An arginine near the target's N terminus, hydrogen-bonded to the binder's backbone where a helix gave way to a loop, was the most distinctive residue of a largely helical site. The target was a Brassicaceae protein of the tetratricopeptide-like helical domain superfamily.

Target sequence: MDMSGEGAAVLQRLEDALAVAEAEYLVKEARDVRLIIAQIHILQKNIDEALKSYEQLTKEDPKDFRPYLCSETTSIFGMIVNHK

Starting minibinder, 94 residues: MSFEEEILELFIEMANSDPEDAIDIMEEILKLLKENAKDDSELIKLIGVIMDQVFTYVIYQKLLSDPKYSTKSLVEVIKSQRKIIDKIEELLNN

Predicted complex (target, then binder):
């Protein structure tokens, strides 16, 4: 999957959505967007970026179970993409 | 169809539904997942792993398929997903 041009555009559009969520004080939604961006970095094989994001998200809210899962989460996307 | 495939298809349907319909689908998912989890901690882990990937997949496919999909529409999808997450958290705390 060639992600160089399309992937950058997807990430920029998510960054735009993050900025809107932050400006509207949608704190939980902004955090949800940051998790989505981290997962898309994994899809684009930007593993170092994804791990940095998960580390920061864990530090900001240690009770959130979702950011701990970077290394455990790759197989389900594989099943979704390859199923059809 | 394997159990994993059935769960993934239900989650995808849930993620593409409006929040009211998604709640009914989520209750079916929780019933199936409870049969395969040893305790509530394992159940929460299964839900978290699947939700992150499926919700991300839905947004990723929308953005790839529609270059003109607006930021406003994307924020509305994110709000809808947040409502589903909130309902799941309520169900898990009962």
């Amino acid at each position: 999957m060639d992600m160089s041009g399309e992937g950058a555009a997807v990430l920029q559009r998510l960054e735009d959505a993050l900025a809107v969520a932050e400006a509207e004080y949608l704190v939980k939604e902004a955090r949800d967007v940051r998790l989505i961006i981290a997962q898309i970095h994994i899809l684009q094989k930007n593993i170092d970026e994804a791990l940095k994001s998960y580390e920061q998200l864990t530090k900001e809210d240690p009770k959130d179970f979702r950011p701990y899962l970077c290394s455990e989460t790759t197989s389900i996307f594989g099943m979704i993409v390859n199923h059809k | 169809m394997s159990f994993e495939e059935e769960i993934l298809e239900l989650f995808i349907e849930m993620a593409n539904s409006d929040p009211e319909d998604a709640i009914d689908i989520m209750e079916e998912i929780l019933k199936l997942l409870k049969e395969n989890a040893k305790d509530d901690s394992e159940l929460i882990k299964l839900i978290g792993v699947i939700m992150d990937q499926v919700f991300t997949y839905v947004i990723y496919q929308k953005l790839l398929s529609d270059p003109k999909y607006s930021t406003k529409s994307l924020v509305e999808v994110i709000k809808s997903q947040r409502k589903i997450i909130d309902k799941i958290e309520e169900l898990l705390n009962n």

All structures and outcomes described here were computed, and none was measured. Each mutant was made from the reference, the best design up to that point, and compared with it. Substituted positions belong to the binder, and the residues they touched belong to the target.

Mutant 1 combined E to D at position 5, L to I at 64, I to D at 78 and I to V at 85. Only the isoleucine at 78 had made substantial contact, with target E29 and V33. The set was predicted to destabilize the complex severely. No reliable pose emerged, possibly because aspartate brought a negative charge beside E29.

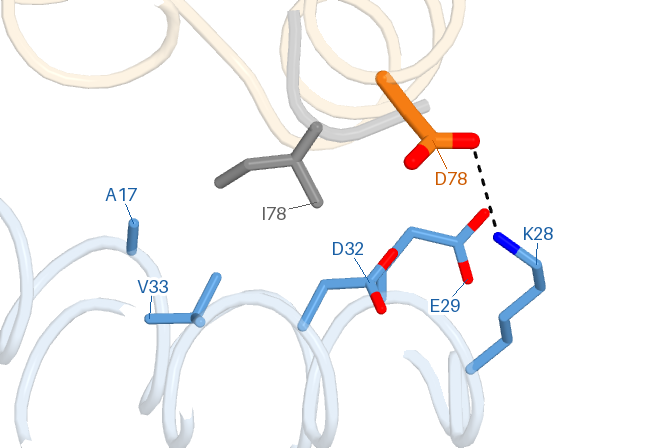
I to D at position 78 near target E29 and V33, with the old side chain gray, the new one orange and target residues blue. These views use one predicted model apiece and draw its polar contacts as dashes; the text follows the consensus of the predictions, so the two can differ.

Mutant 2 carried L to F at position 8, K to E at 45 and L to A at 74. Position 8 had rested on target I76, M79 and I80, 45 had grazed L69, and 74 had covered L14 and A17. The model found binding far less likely and could not place the binder. Lost hydrophobic bulk at 74 was one possible cause.

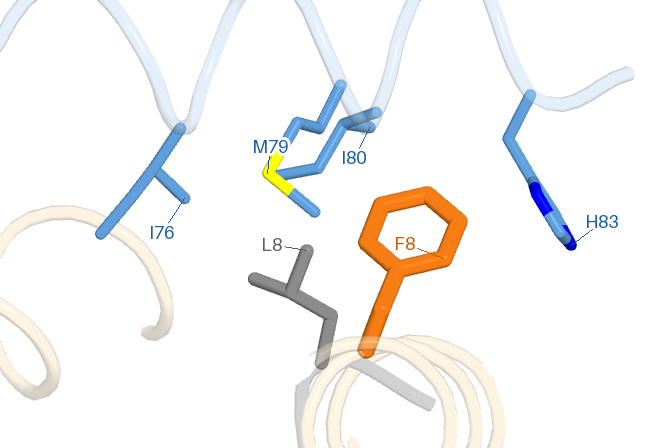
L to F at position 8, laid onto the reference pose, near target I76, M79 and I80.

Mutant 3 changed G to S at position 48, V to A at 49 and T to S at 56. The glycine had brushed target F65 and L69, the valine had met L69, and the threonine I36, Q39, I40 and F77. Predicted stability hardly moved, and the reference stayed. Alanine reached T73 and serine 56 hydrogen-bonded to Q39, perhaps offsetting lost packing.

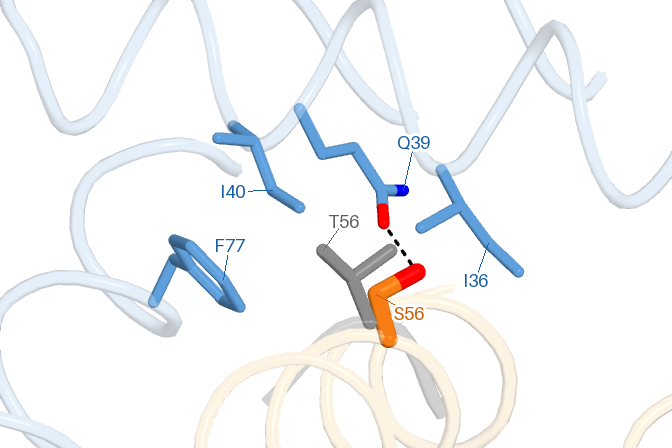
T to S at position 56 among target I36, Q39, I40 and F77.

Mutant 4 introduced K to R at position 45, Y to K at 57, P to Q at 67 and L to W at 74. The original residues had touched, respectively, target L69 (lightly), F77 and I80, R13 (through the binder's backbone), and L14 and A17. Strong destabilization was predicted, with no dependable pose. Charge at 57 or bulk at 74 may have disrupted nonpolar contacts.

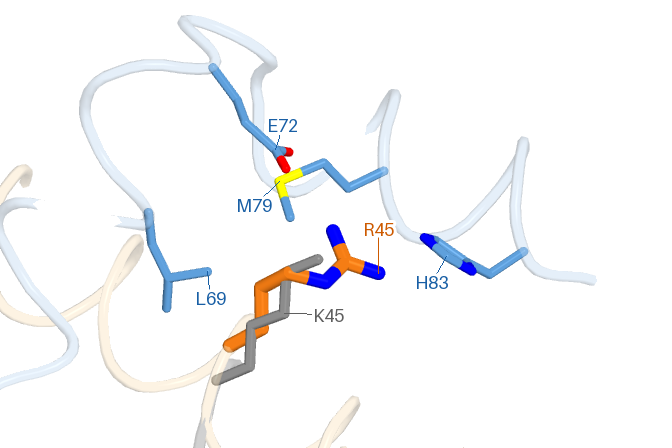
K to R at position 45, with target L69, E72, M79 and H83.

Mutant 5 changed only Y to A at position 57, removing a ring that lay against target F77 and I80. By the model, binding was about as likely, and tyrosine was kept. Alanine retained both partners while binder V54 reached I80, suggesting that the ring was dispensable.

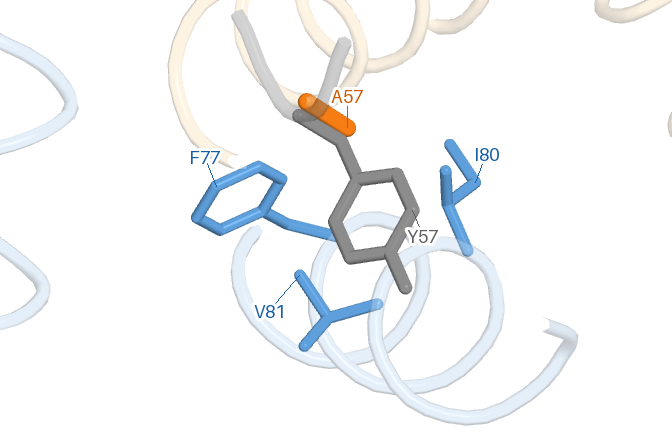
Y to A at position 57 beside target F77, I80 and V81.

In mutant 6, I to Q at position 44 replaced a side chain resting on target F65. The prediction was essentially unchanged, so the reference stood. Glutamine only skimmed F65, implying that the original contact contributed little.

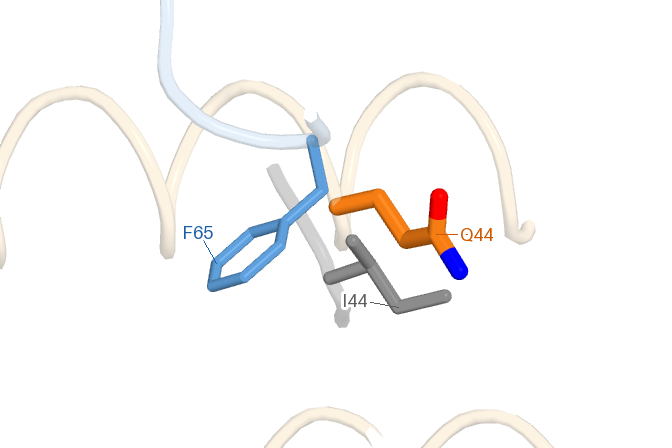
I to Q at position 44 beside target F65.

Mutant 7 substituted I to L at position 50, which had adjoined target I76. This was predicted to stabilize the complex, and the mutant became the reference. Leucine made no persistent target contact, but binder K45 and V49 replaced binder I44 on target F65, and V49 also reached R66. The different branching may have let helix 3 settle better.

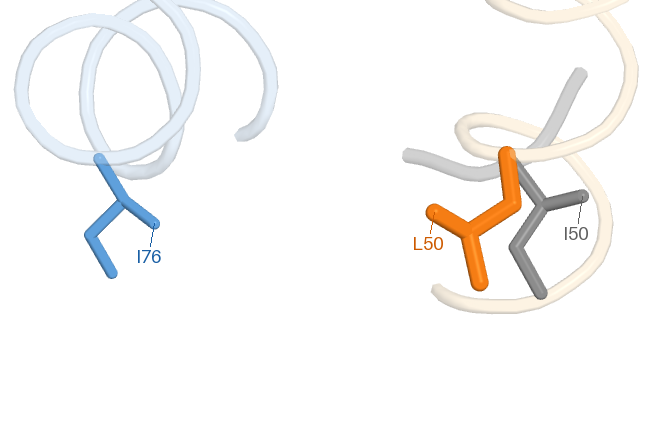
I to L at position 50 near target I76.

Mutant 8 combined E to K at position 42, D to S at 52 and T to S at 56. The glutamate had lacked a steady partner, the aspartate had paired with target R66, and the threonine had contacted I36, Q39 and I40. The model rated binding more likely, and all three substitutions were carried forward. Lysine formed a salt bridge with E72 and helix 1 gained packing against I80, which together may have outweighed the lost R66 bridge.

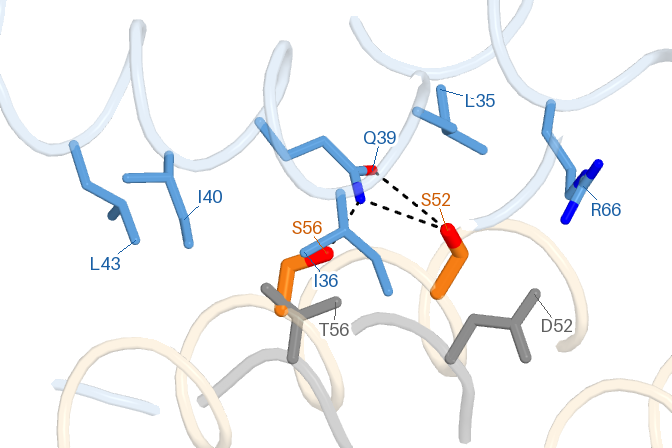
T to S at position 56 and D to S at 52, near target I36, Q39 and R66.

Mutant 9 carried K to S at position 72, I to L at 78, I to V at 85 and L to A at 92. Position 78 had engaged target V33 and I36, and 92 had engaged F65, while the others touched little or nothing. The set was neutral in the model and was not retained. Leucine 78 kept V33, and the loss of F65 at 92 appeared tolerable.

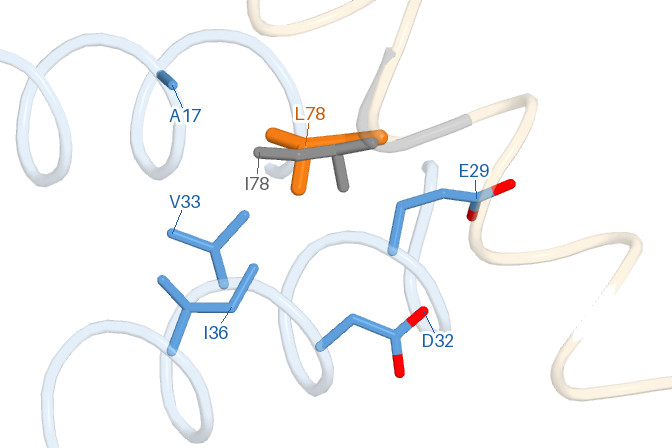
I to L at position 78 near target V33 and I36.

Mutant 10 changed L to F at position 8, G to T at 48, P to G at 67 and I to L at 85. The leucine had leaned on target I80, while the others had only brushed F65, R13, and D32 and R66, respectively. Stabilization was predicted, making this the new reference. Phenylalanine spanned M79 and I80, threonine settled against F65, and binder L46 and L50 gained E72 and T73. Broader packing probably helped, though no substitution was isolated. The phenylalanine's acceptance here pointed to position 45 or 74 as the trouble in mutant 2.

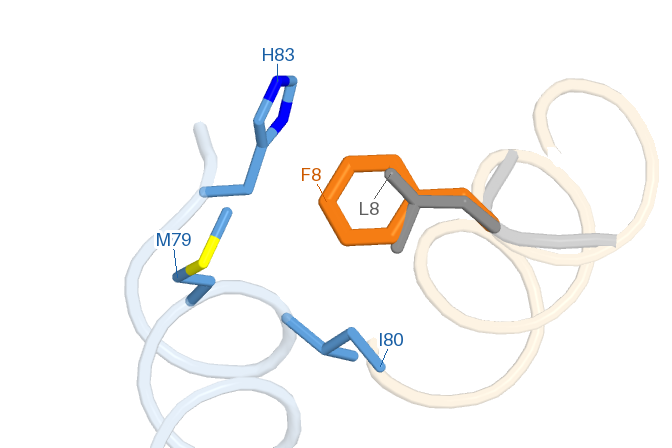
L to F at position 8 beside target M79, I80 and H83.

Mutant 11 introduced L to F at position 50, L to N at 63 and L to A at 74. Position 50 by then contacted target T73, I76, F77 and I80, 63 lay against V10, R13 and L14, and 74 against L14 and A17. Binding became far less likely by the model, which found no trustworthy pose. Crowding at 50 or poorer nonpolar cover of L14 could have been responsible.

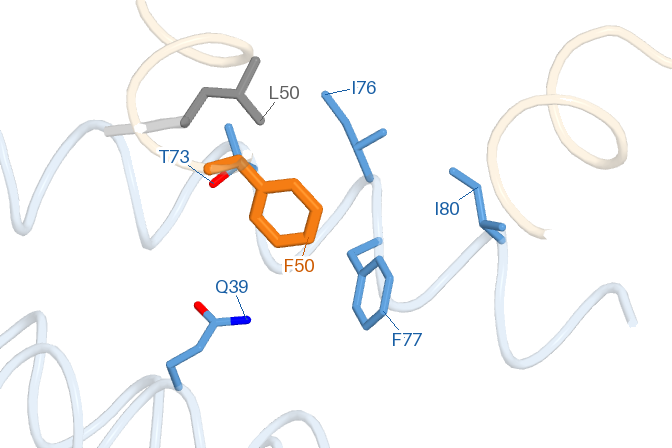
L to F at position 50 among target T73, I76, F77 and I80.

In mutant 12, E to L at position 89 replaced a residue in faint contact with target K28. It was predicted to destabilize the complex greatly. Leucine reached F65, but binder F8 lost M79 and binder L46 lost E72 and T73, so the local gain may have cost packing elsewhere.

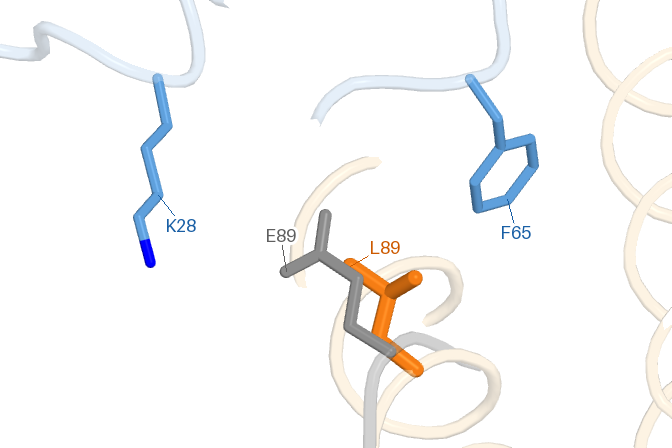
E to L at position 89, with target K28 and F65.

Mutant 13 combined L to Y at position 64, T to L at 71, L to V at 74 and I to L at 78. Their respective target partners had been E6 and V10, D16 and A17, L14 and A17, and V33 and I36. Modelled stability fell sharply. The binder shifted, bringing 64 onto M3, 71 onto R13 and 74 onto V10 and I40, while 78 disengaged and helix 3 lost contacts with F65. The reshaped face apparently no longer fitted its original seat.

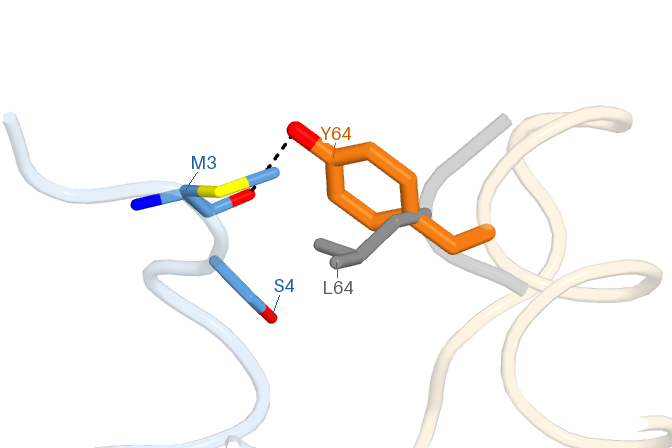
L to Y at position 64 near target M3 and S4, with the old binder laid onto the new pose.

Mutant 14 substituted R to Q at position 82. The arginine had formed a salt bridge with target D32 and lain against K28 and E29, close to the like charges of K28 and R66. The model made this mutant much less likely to bind. In a displaced pose, glutamine merely grazed L35, Q39 and R66, suggesting that arginine's anchoring had outweighed any repulsion.

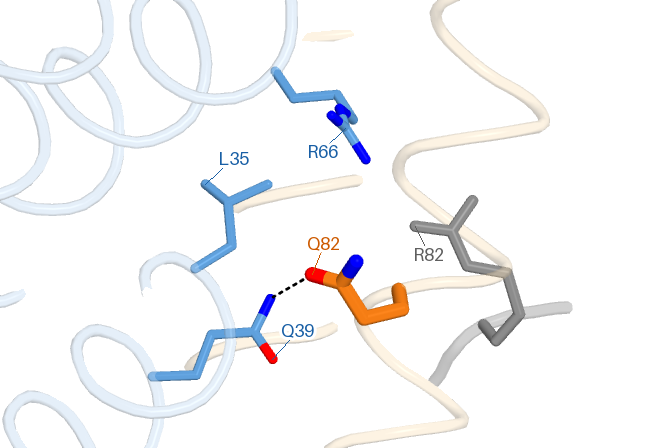
R to Q at position 82 near target L35, Q39 and R66, with the old binder laid onto the new pose.

Mutant 15 changed Y to N at position 69, a loop residue whose backbone hydrogen-bonded to target R13. Predicted stability held level, and the reference remained. The bond persisted, presumably because it required no particular side chain.

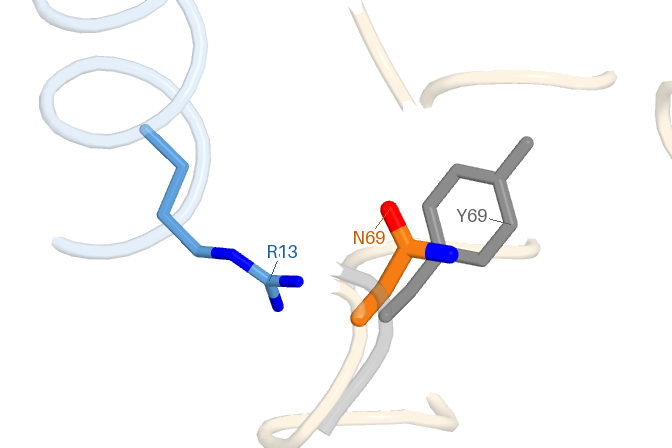
Y to N at position 69 beside target R13.

Mutant 16 carried K to R at position 79, where lysine had lain against target L26. The substitution was predicted to destabilize the complex heavily, leaving no reliable pose. The contacts did not explain so large an effect from a change that preserved charge.

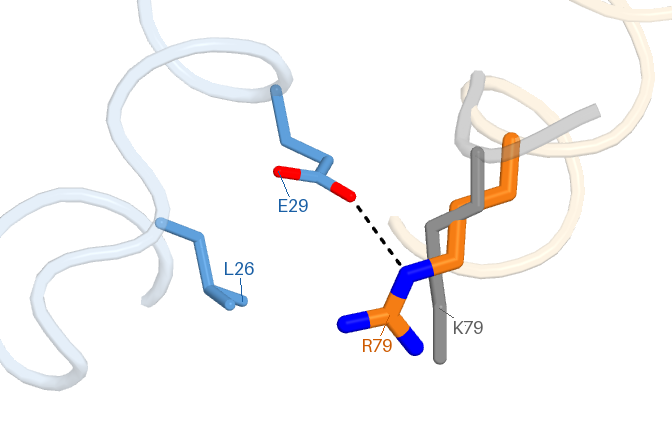
K to R at position 79 near target L26 and E29.

The best design was therefore mutant 10, which included the substitutions of mutants 7 and 8 and was, by the model, far more likely to bind than the starting design.

Final sequence: MSFEEEIFELFIEMANSDPEDAIDIMEEILKLLKENAKDDSKLIKLITVLMSQVFSYVIYQKLLSDGKYSTKSLVEVIKSQRKILDKIEELLNN

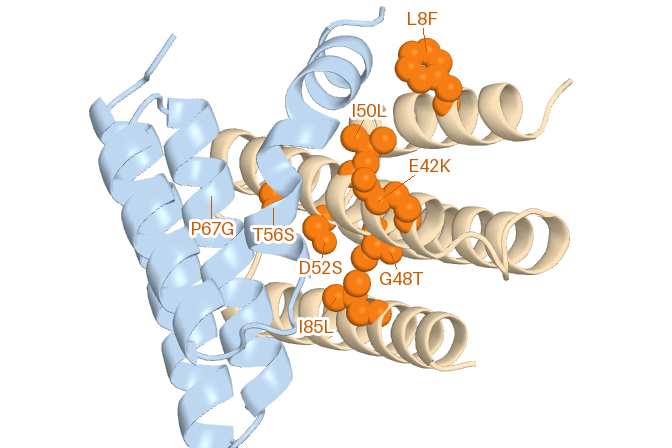
The final complex, with the target pale blue, the binder pale orange and side chains that differ from the start as orange spheres.

Overall, the predictions favored a broad nonpolar face on binder helices 3 and 4, supported by helix 1. Leucines at 63 and 74 covered target L14, an aliphatic residue at 78 met V33, and binder L50 and F8 packed around target I80. Threonine at 48 against F65 and lysine at 42 opposite E72 belonged to favored combinations, while single substitutions supported keeping arginine at 82 for D32 and lysine at 79 for L26. Target R13 was held largely through the binder's backbone, leaving latitude at 69. The model disfavored leucine at 89 and, although these were tested only in combination, charge at 57 or 78, phenylalanine at 50, asparagine at 63 and every replacement tried for leucine 74.